# Tuning a nanobody against RsfS

The target is RsfS, a bacterial ribosomal silencing factor. Its site combines strands bearing Glu75, Trp82, Val84, Asp86 and Ile91, a loop from Ile36 to Ile39, and a largely helical stretch from Ser101 to Trp109.

Target sequence: MTDKLTLTPLERALQCARFALDKKALDVKVLEIGRISSIADYLVLATGRSDKQAQAIADSVKKGLKKYGKVIDMEGLREGNWIVIDYGDVIVHIFREELRSYYDLDGLWSAAGQVAIPAEYLWEGKEGGGE

Starting nanobody: QVQLVESGGGLVQAGGSLRLSCAASRRSLRILAMAWFRQAPGKEREFVAKISWPVGDTTYGDSVKGRFTISRDNAEYLVYLQMDSLKPEDTAVYYCAAGRNGRAGDREEDYDYWGQGTQVTVSS

Predicted starting complex, target first:
Amino acid sequence: MTDKLTLTPLERALQCARFALDKKALDVKVLEIGRISSIADYLVLATGRSDKQAQAIADSVKKGLKKYGKVIDMEGLREGNWIVIDYGDVIVHIFREELRSYYDLDGLWSAAGQVAIPAEYLWEGKEGGGE
Amino acid sequence: QVQLVESGGGLVQAGGSLRLSCAASRRSLRILAMAWFRQAPGKEREFVAKISWPVGDTTYGDSVKGRFTISRDNAEYLVYLQMDSLKPEDTAVYYCAAGRNGRAGDREEDYDYWGQGTQVTVSS
């Protein structure tokens, strides 16, 4: 494998999604926002069932992305209710389950295109077994 | 913590214009909307205008539609209210507000942070 130290914005967004899903994040979406906002190229949304799982998801993303670059800023990790990880070109939002619909980033960004997440990253429907 | 500071208020003649500014003390990616409300003496606080922070969609109260314009600068955490064709009825304290909710609209409870207000007085 080559290109281990440089990711495109799309590759970074998909790796963020992968590492969130490794911790069984719910309702993971990758949104292409660069055409409708200057804040980033992609947004990654994810949900944890609890504040502890939201924190574990954030830690998984941080650890998995560490070799590709530094986090610019992080908000909300201590409380685990709404965690934001800013990579510049990609922004990751991780919500505790009951707060995802309350803050409604899904609605705010409804005009954004959605990027397909590779099926091999998904865990939904496979829970309960598998070796 | 985010603090909001309004500026640009003052005394102006009917028919004139004024521009209000609102600055946030720090950038936060969890602020999704910013708005202006106003309160005249003896009245309840009234919605004036809102801008969706990341997208830029705007909404206006009926009493100001067509006369006021809400906008943001390139830094995306400074908001303006351009007020044209001012009337004595526009006399009020104007408050800047910021919300962390994507569905924030024209209700006070949609907003989490509030400035202390700036006085606008329109003389006849």

All structures and effects on binding here are computed, not measured. Numbering is sequential along each chain, with no antibody scheme. Each round makes swaps in the working design, the best nanobody so far, and is compared with it.

## Round 1

How do R100F, R103G and E109K alter the interaction with the target?

Prediction: They diminish it. In the binder's CDR3, Phe100 lies against target Trp82 and Tyr103 as arginine did, while Gly103 gives up a light touch on target Tyr102 and Asp104. Binder position 109 makes no lasting contact either way. These small differences leave the cause unclear.

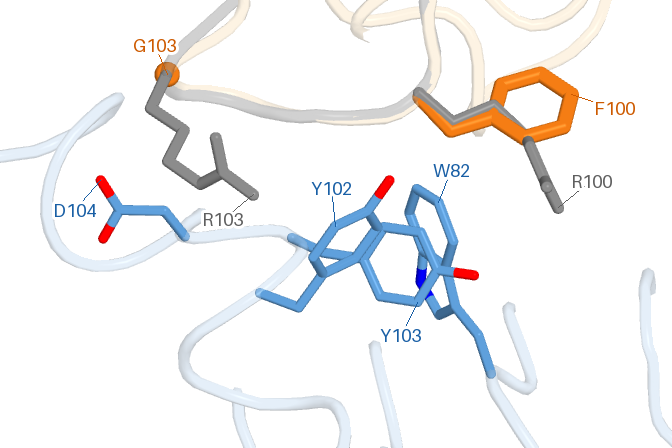
R100F and R103G near target Trp82, Tyr102, Tyr103 and Asp104, with old side chains gray, new ones orange and target residues blue. Throughout, dashed lines are the polar contacts of just the one model drawn; only those that persist from model to model count as bonds in the text.

## Round 2

Is binding lower or higher after L29I and R103I?

Prediction: Lower. In CDR1, Ile29 keeps leucine's contacts with target Glu75, Val84 and Ile91 but misses Asp86, which also loses its salt bridge to binder Arg27. Isoleucine's earlier branch may fit these strands less well. Ile103 only grazes target Asp104, and binder Asn101 loses its hydrogen bond to target Tyr102.

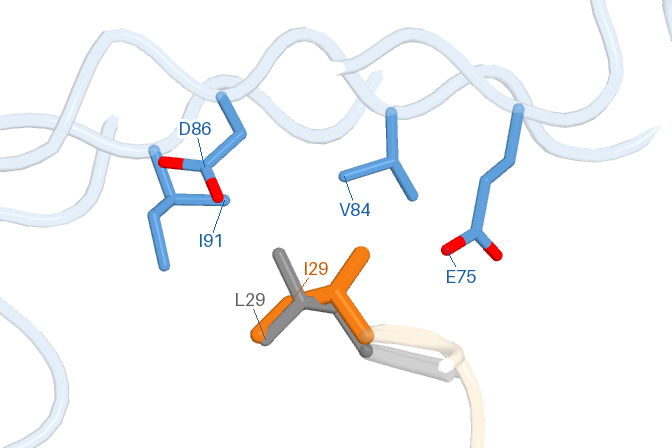
L29I beside target Glu75, Val84, Asp86 and Ile91.

## Round 3

Do R30G and R100K weaken or strengthen the binder's grip?

Prediction: They weaken it greatly, leaving no reliable bound arrangement. Binder Arg30 had paired with target Glu75, rested on Trp82 and Val84, and hydrogen-bonded to Trp82's backbone. Losing that side chain is the likelier cause, though Lys100 also replaces an arginine lying on target Trp82 and Tyr103.

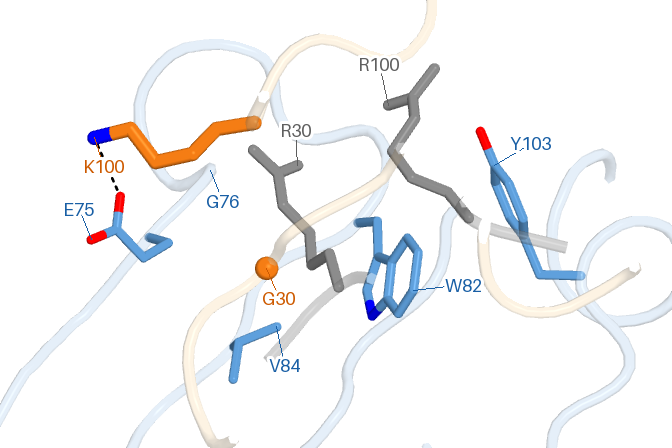
R30G and R100K with target Glu75, Gly76, Trp82, Val84 and Tyr103.

## Round 4

Does the variant with R100F and R103G retain less affinity than the working design?

Prediction: Yes, it retains less. Phe100 again preserves the contacts with target Trp82 and Tyr103, and Gly103 again loses touch. The setback in round 1 therefore does not require E109K. Removing two positive charges near the acidic target Asp104 may be the cost.

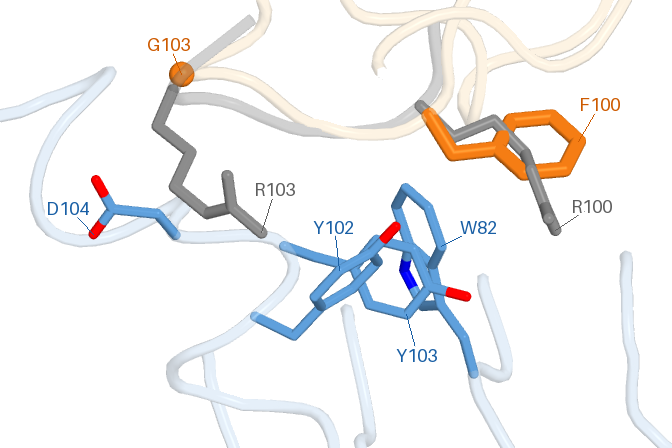
R100F and R103G among target Trp82, Tyr102, Tyr103 and Asp104.

## Round 5

What do R30K, P54G and N101S do to the interaction?

Prediction: They enhance it, and all three enter the working design. Lys30 keeps arginine's packing and hydrogen bond but drops the salt bridge to target Glu75. In CDR2, Gly54 gives up proline's bond to target Ser37 and its packing on Leu108 and Trp109. Ser101, like asparagine, bonds to the backbone of target Tyr102. These contacts do not explain the gain.

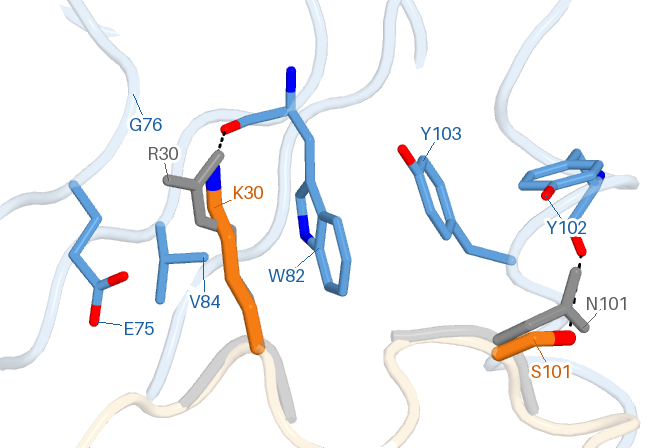
R30K and N101S with target Glu75, Gly76, Trp82, Val84, Tyr102 and Tyr103.

## Round 6

Does binding rise or fall with R26K and R103T?

Prediction: It falls. Binder position 26 has no stable contact before or after. In the working design, binder Arg103 now forms a salt bridge with target Asp104 and a hydrogen bond to the backbone of target Ser101. Short, neutral threonine only rests against Asp104, a plausible reason for the decline. Binder Arg100 also leaves target Tyr103.

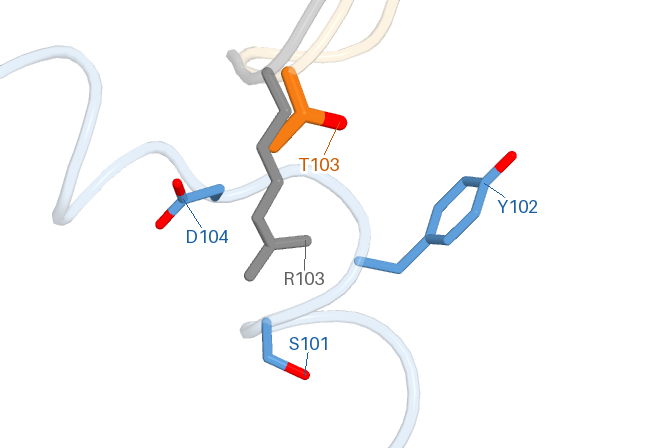
R103T near target Ser101, Tyr102 and Asp104.

## Round 7

Is the grip tighter or looser with G54V and R100I?

Prediction: Looser, despite added packing. Where glycine had only fleeting contacts, Val54 bonds through its backbone to target Ser37 and meets Ile39, Leu108 and Trp109. Ile100 keeps arginine's contact with target Tyr103. However, binder Arg103 loses its salt bridge to target Asp104, which may outweigh the additions.

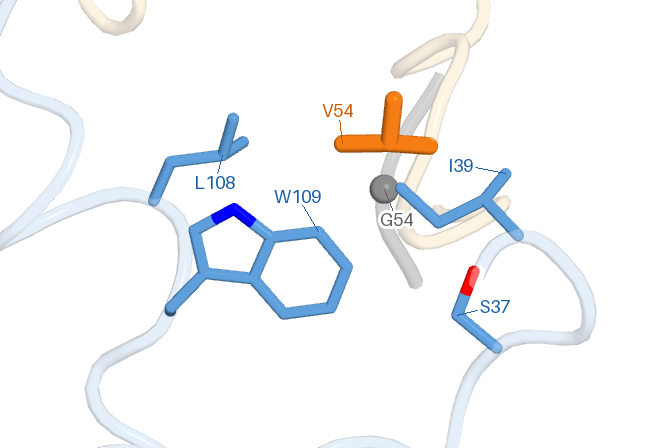
G54V with target Ser37, Ile39, Leu108 and Trp109.

## Round 8

Do K30R and W53V leave less affinity than the working design has?

Prediction: No, the variant holds more, and both swaps carry forward. Arg30 restores the salt bridge to target Glu75, probably helped by its broad charged tip. Val53 brushes target Leu108 and Trp109, where tryptophan had no lasting contact, and binder Val55 gains packing on Leu108. Either swap could contribute.

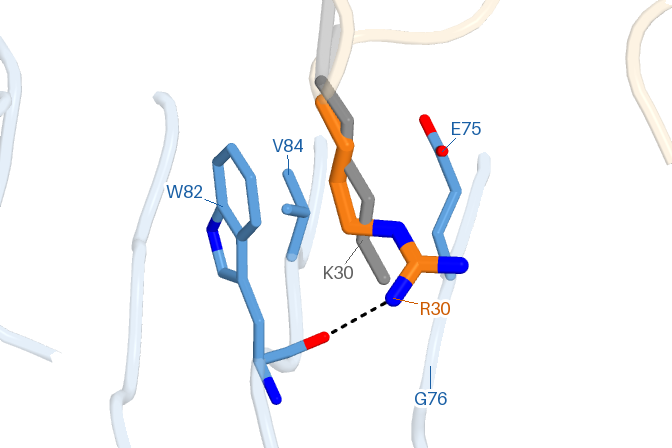
K30R beside target Glu75, Gly76, Trp82 and Val84.

## Round 9

How is the interaction altered by V53R and V55I?

Prediction: It is greatly diminished, with no dependable placement of the binder. Binder Val55 had rested on target Leu108 and Trp109, with Val53 at their edge. A charge beside this hydrophobic patch, or extra bulk against it, may be hard to accommodate.

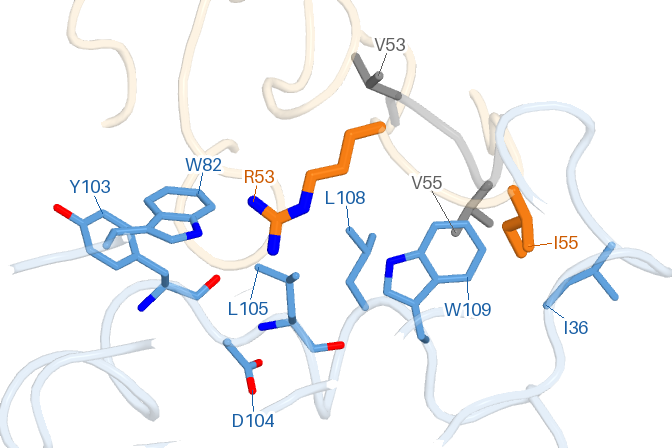
V53R and V55I, laid onto the earlier design's pose, near target Ile36, Trp82, Leu105, Leu108 and Trp109.

## Round 10

Is binding lower or higher after L32W and S101K?

Prediction: Neither; it is essentially the same, and the working design stays. In CDR1, Trp32 keeps leucine's contacts with target Trp82, Leu105 and Leu108 and adds Ile39, His93 and Trp109. Lys101 settles against target Tyr102, which serine only skims in this model. There seems to be room for a large ring, but more contact brings no net gain.

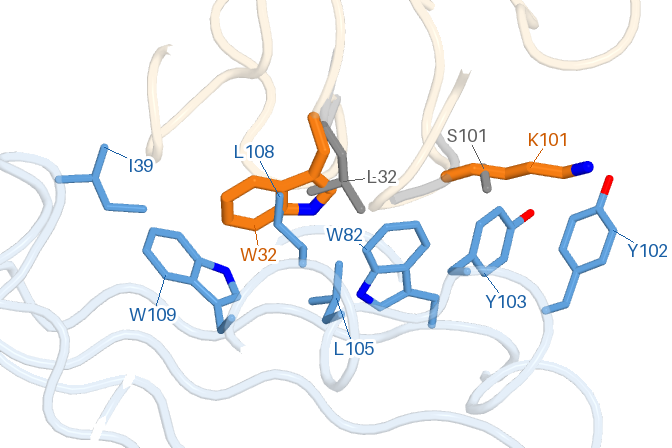
L32W and S101K with target Ile39, Trp82, Tyr102, Tyr103, Leu105, Leu108 and Trp109.

## Round 11

Do A33I and G102A weaken or strengthen the grip?

Prediction: They strengthen it, and both join the working design. Ala102 keeps glycine's backbone hydrogen bond with target Tyr103 and adds packing on Asp104, while binder Ser101 gains packing on target Tyr102. Binder position 33 makes no sustained contact as either residue. Alanine may steady CDR3 and isoleucine may support the fold, but their shares cannot be separated.

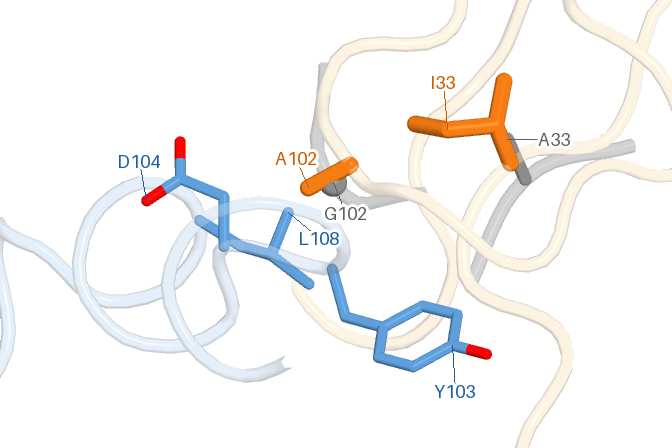
G102A and A33I with target Tyr103, Asp104 and Leu108.

## Round 12

Does the variant with V55S, R100I and R103H retain less affinity?

Prediction: Yes, far less. Small, polar Ser55 loses valine's packing on target Leu108 and Trp109. His103 hydrogen-bonds to target Asp104 but lacks arginine's salt bridge and its bond to target Ser101. Ile100 still meets target Tyr103. Weakening a hydrophobic and a charged anchor together could explain the large drop.

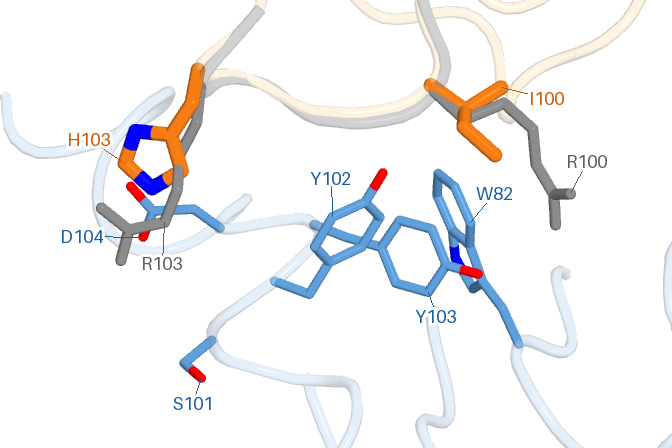
R103H and R100I near target Trp82, Ser101, Tyr102, Tyr103 and Asp104.

## Round 13

What do R27Y, V53Y and R100Y do to the interaction?

Prediction: They diminish it. Tyr53 trades a light touch on target Leu108 and Trp109 for packing on Ile39, and Tyr100 adds target Trp82 to its contact with Tyr103. In CDR1, neutral Tyr27 forfeits the salt bridge to target Asp86, a loss the aromatic contacts apparently fail to repay.

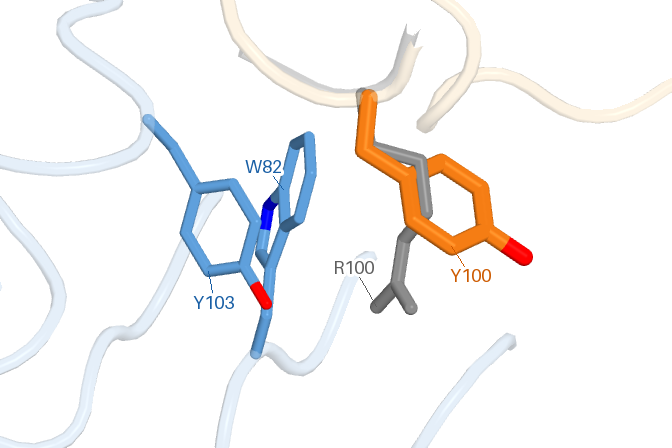
R100Y beside target Trp82 and Tyr103.

## Round 14

Does binding rise or fall with R27Y and S28A?

Prediction: It falls sharply. Tyr27 rests on target Glu75 instead of pairing with Asp86, and Ala28 lacks the hydroxyl serine can offer Glu75, losing that hydrogen bond. Binder Leu29 leaves target Ile91, and binder Arg103 loses its salt bridge. These acidic strands appear to need polar partners.

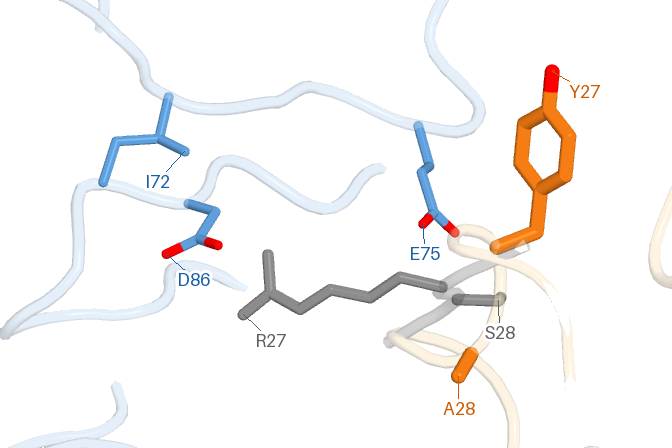
R27Y and S28A with target Ile72, Glu75 and Asp86.

## Round 15

Is the grip tighter or looser with A102K and R103Y?

Prediction: Much looser. Lys102 takes over the salt bridge to target Asp104 but loses alanine's backbone bond with target Tyr103. Tyr103 of the binder gives up arginine's polar bonds and lies on target Tyr102. Binder Gly54, Val55 and Arg100 lose contacts, while new ones appear at target Ser38 and Ile39. Moving the charge seems to shift the binder's seating.

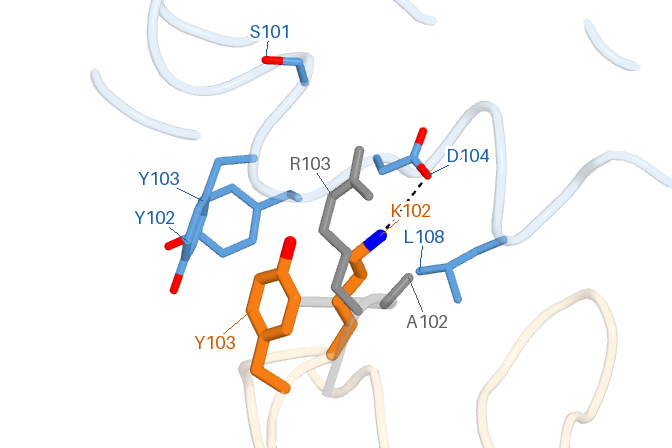
A102K and R103Y near target Ser101, Tyr102, Tyr103, Asp104 and Leu108.

## Round 16

Do L29N and R103F leave less affinity than the working design has?

Prediction: Yes, they leave less. Asn29 gains a hydrogen bond to target Asp86 but puts a polar group against Val84 and Ile91, which probably suit leucine better. Phe103 touches target Asp104 without arginine's salt bridge or its bond to target Ser101. Either could be responsible.

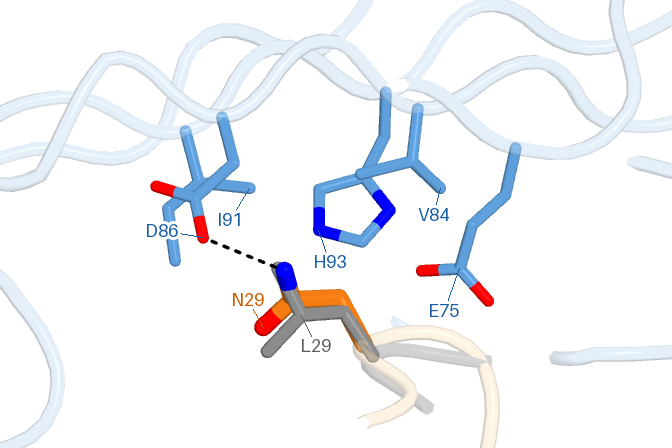
L29N beside target Glu75, Val84, Asp86, Ile91 and His93.

## Round 17

How do L32I and S101G alter the interaction?

Prediction: They diminish it greatly. Ile32 keeps target Trp82 and Leu105 but misses Leu108. Gly101 loses serine's hydrogen bond and packing with target Tyr102, and binder Arg103 loses both polar bonds. Glycine may make CDR3 too flexible, though the swaps are not tested apart.

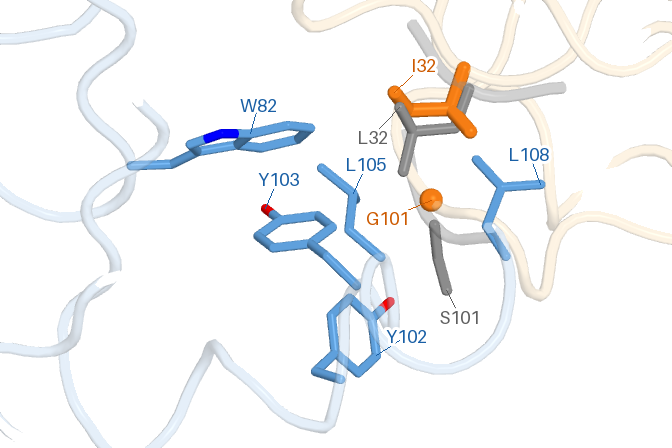
L32I and S101G with target Trp82, Tyr102, Tyr103, Leu105 and Leu108.

## The resulting design

The best design comes from round 11. It carries A33I, W53V, P54G, N101S and G102A, with Arg30 restored. It is predicted to bind far better than the start, with a confidently modelled interface.

Final sequence: QVQLVESGGGLVQAGGSLRLSCAASRRSLRILIMAWFRQAPGKEREFVAKISVGVGDTTYGDSVKGRFTISRDNAEYLVYLQMDSLKPEDTAVYYCAAGRSARAGDREEDYDYWGQGTQVTVSS

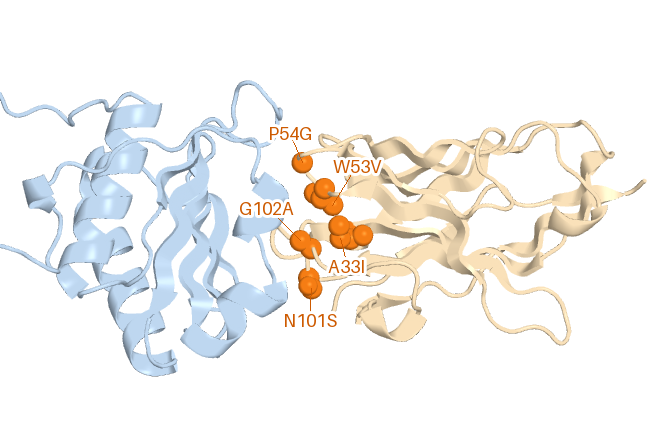
The final complex, with the target pale blue, the binder pale orange and side chains that differ from the start as orange spheres.

## What this target wants

Since every round combines swaps, preferences at single positions are inferences. In CDR1, the predictions favor Arg27 facing target Asp86, and Ser28 and Arg30 facing Glu75. They favor hydrophobic side chains nearby: Leu29 on target Val84 and Ile91, and Leu32 on Trp82, Leu105 and Leu108, where tryptophan also seems tolerated.

In CDR2, they favor compact residues: Val53, Gly54 bonding to target Ser37, and Val55 covering target Leu108 and Trp109. In CDR3, they favor Arg100 on target Tyr103, small Ser101 and Ala102 bonding to the target backbone, and Arg103 pairing with target Asp104.

The predictions argue against removing those arginines, placing charged or small polar residues by the Leu108 and Trp109 patch, and accepting extra packing at the price of a salt bridge or backbone hydrogen bond.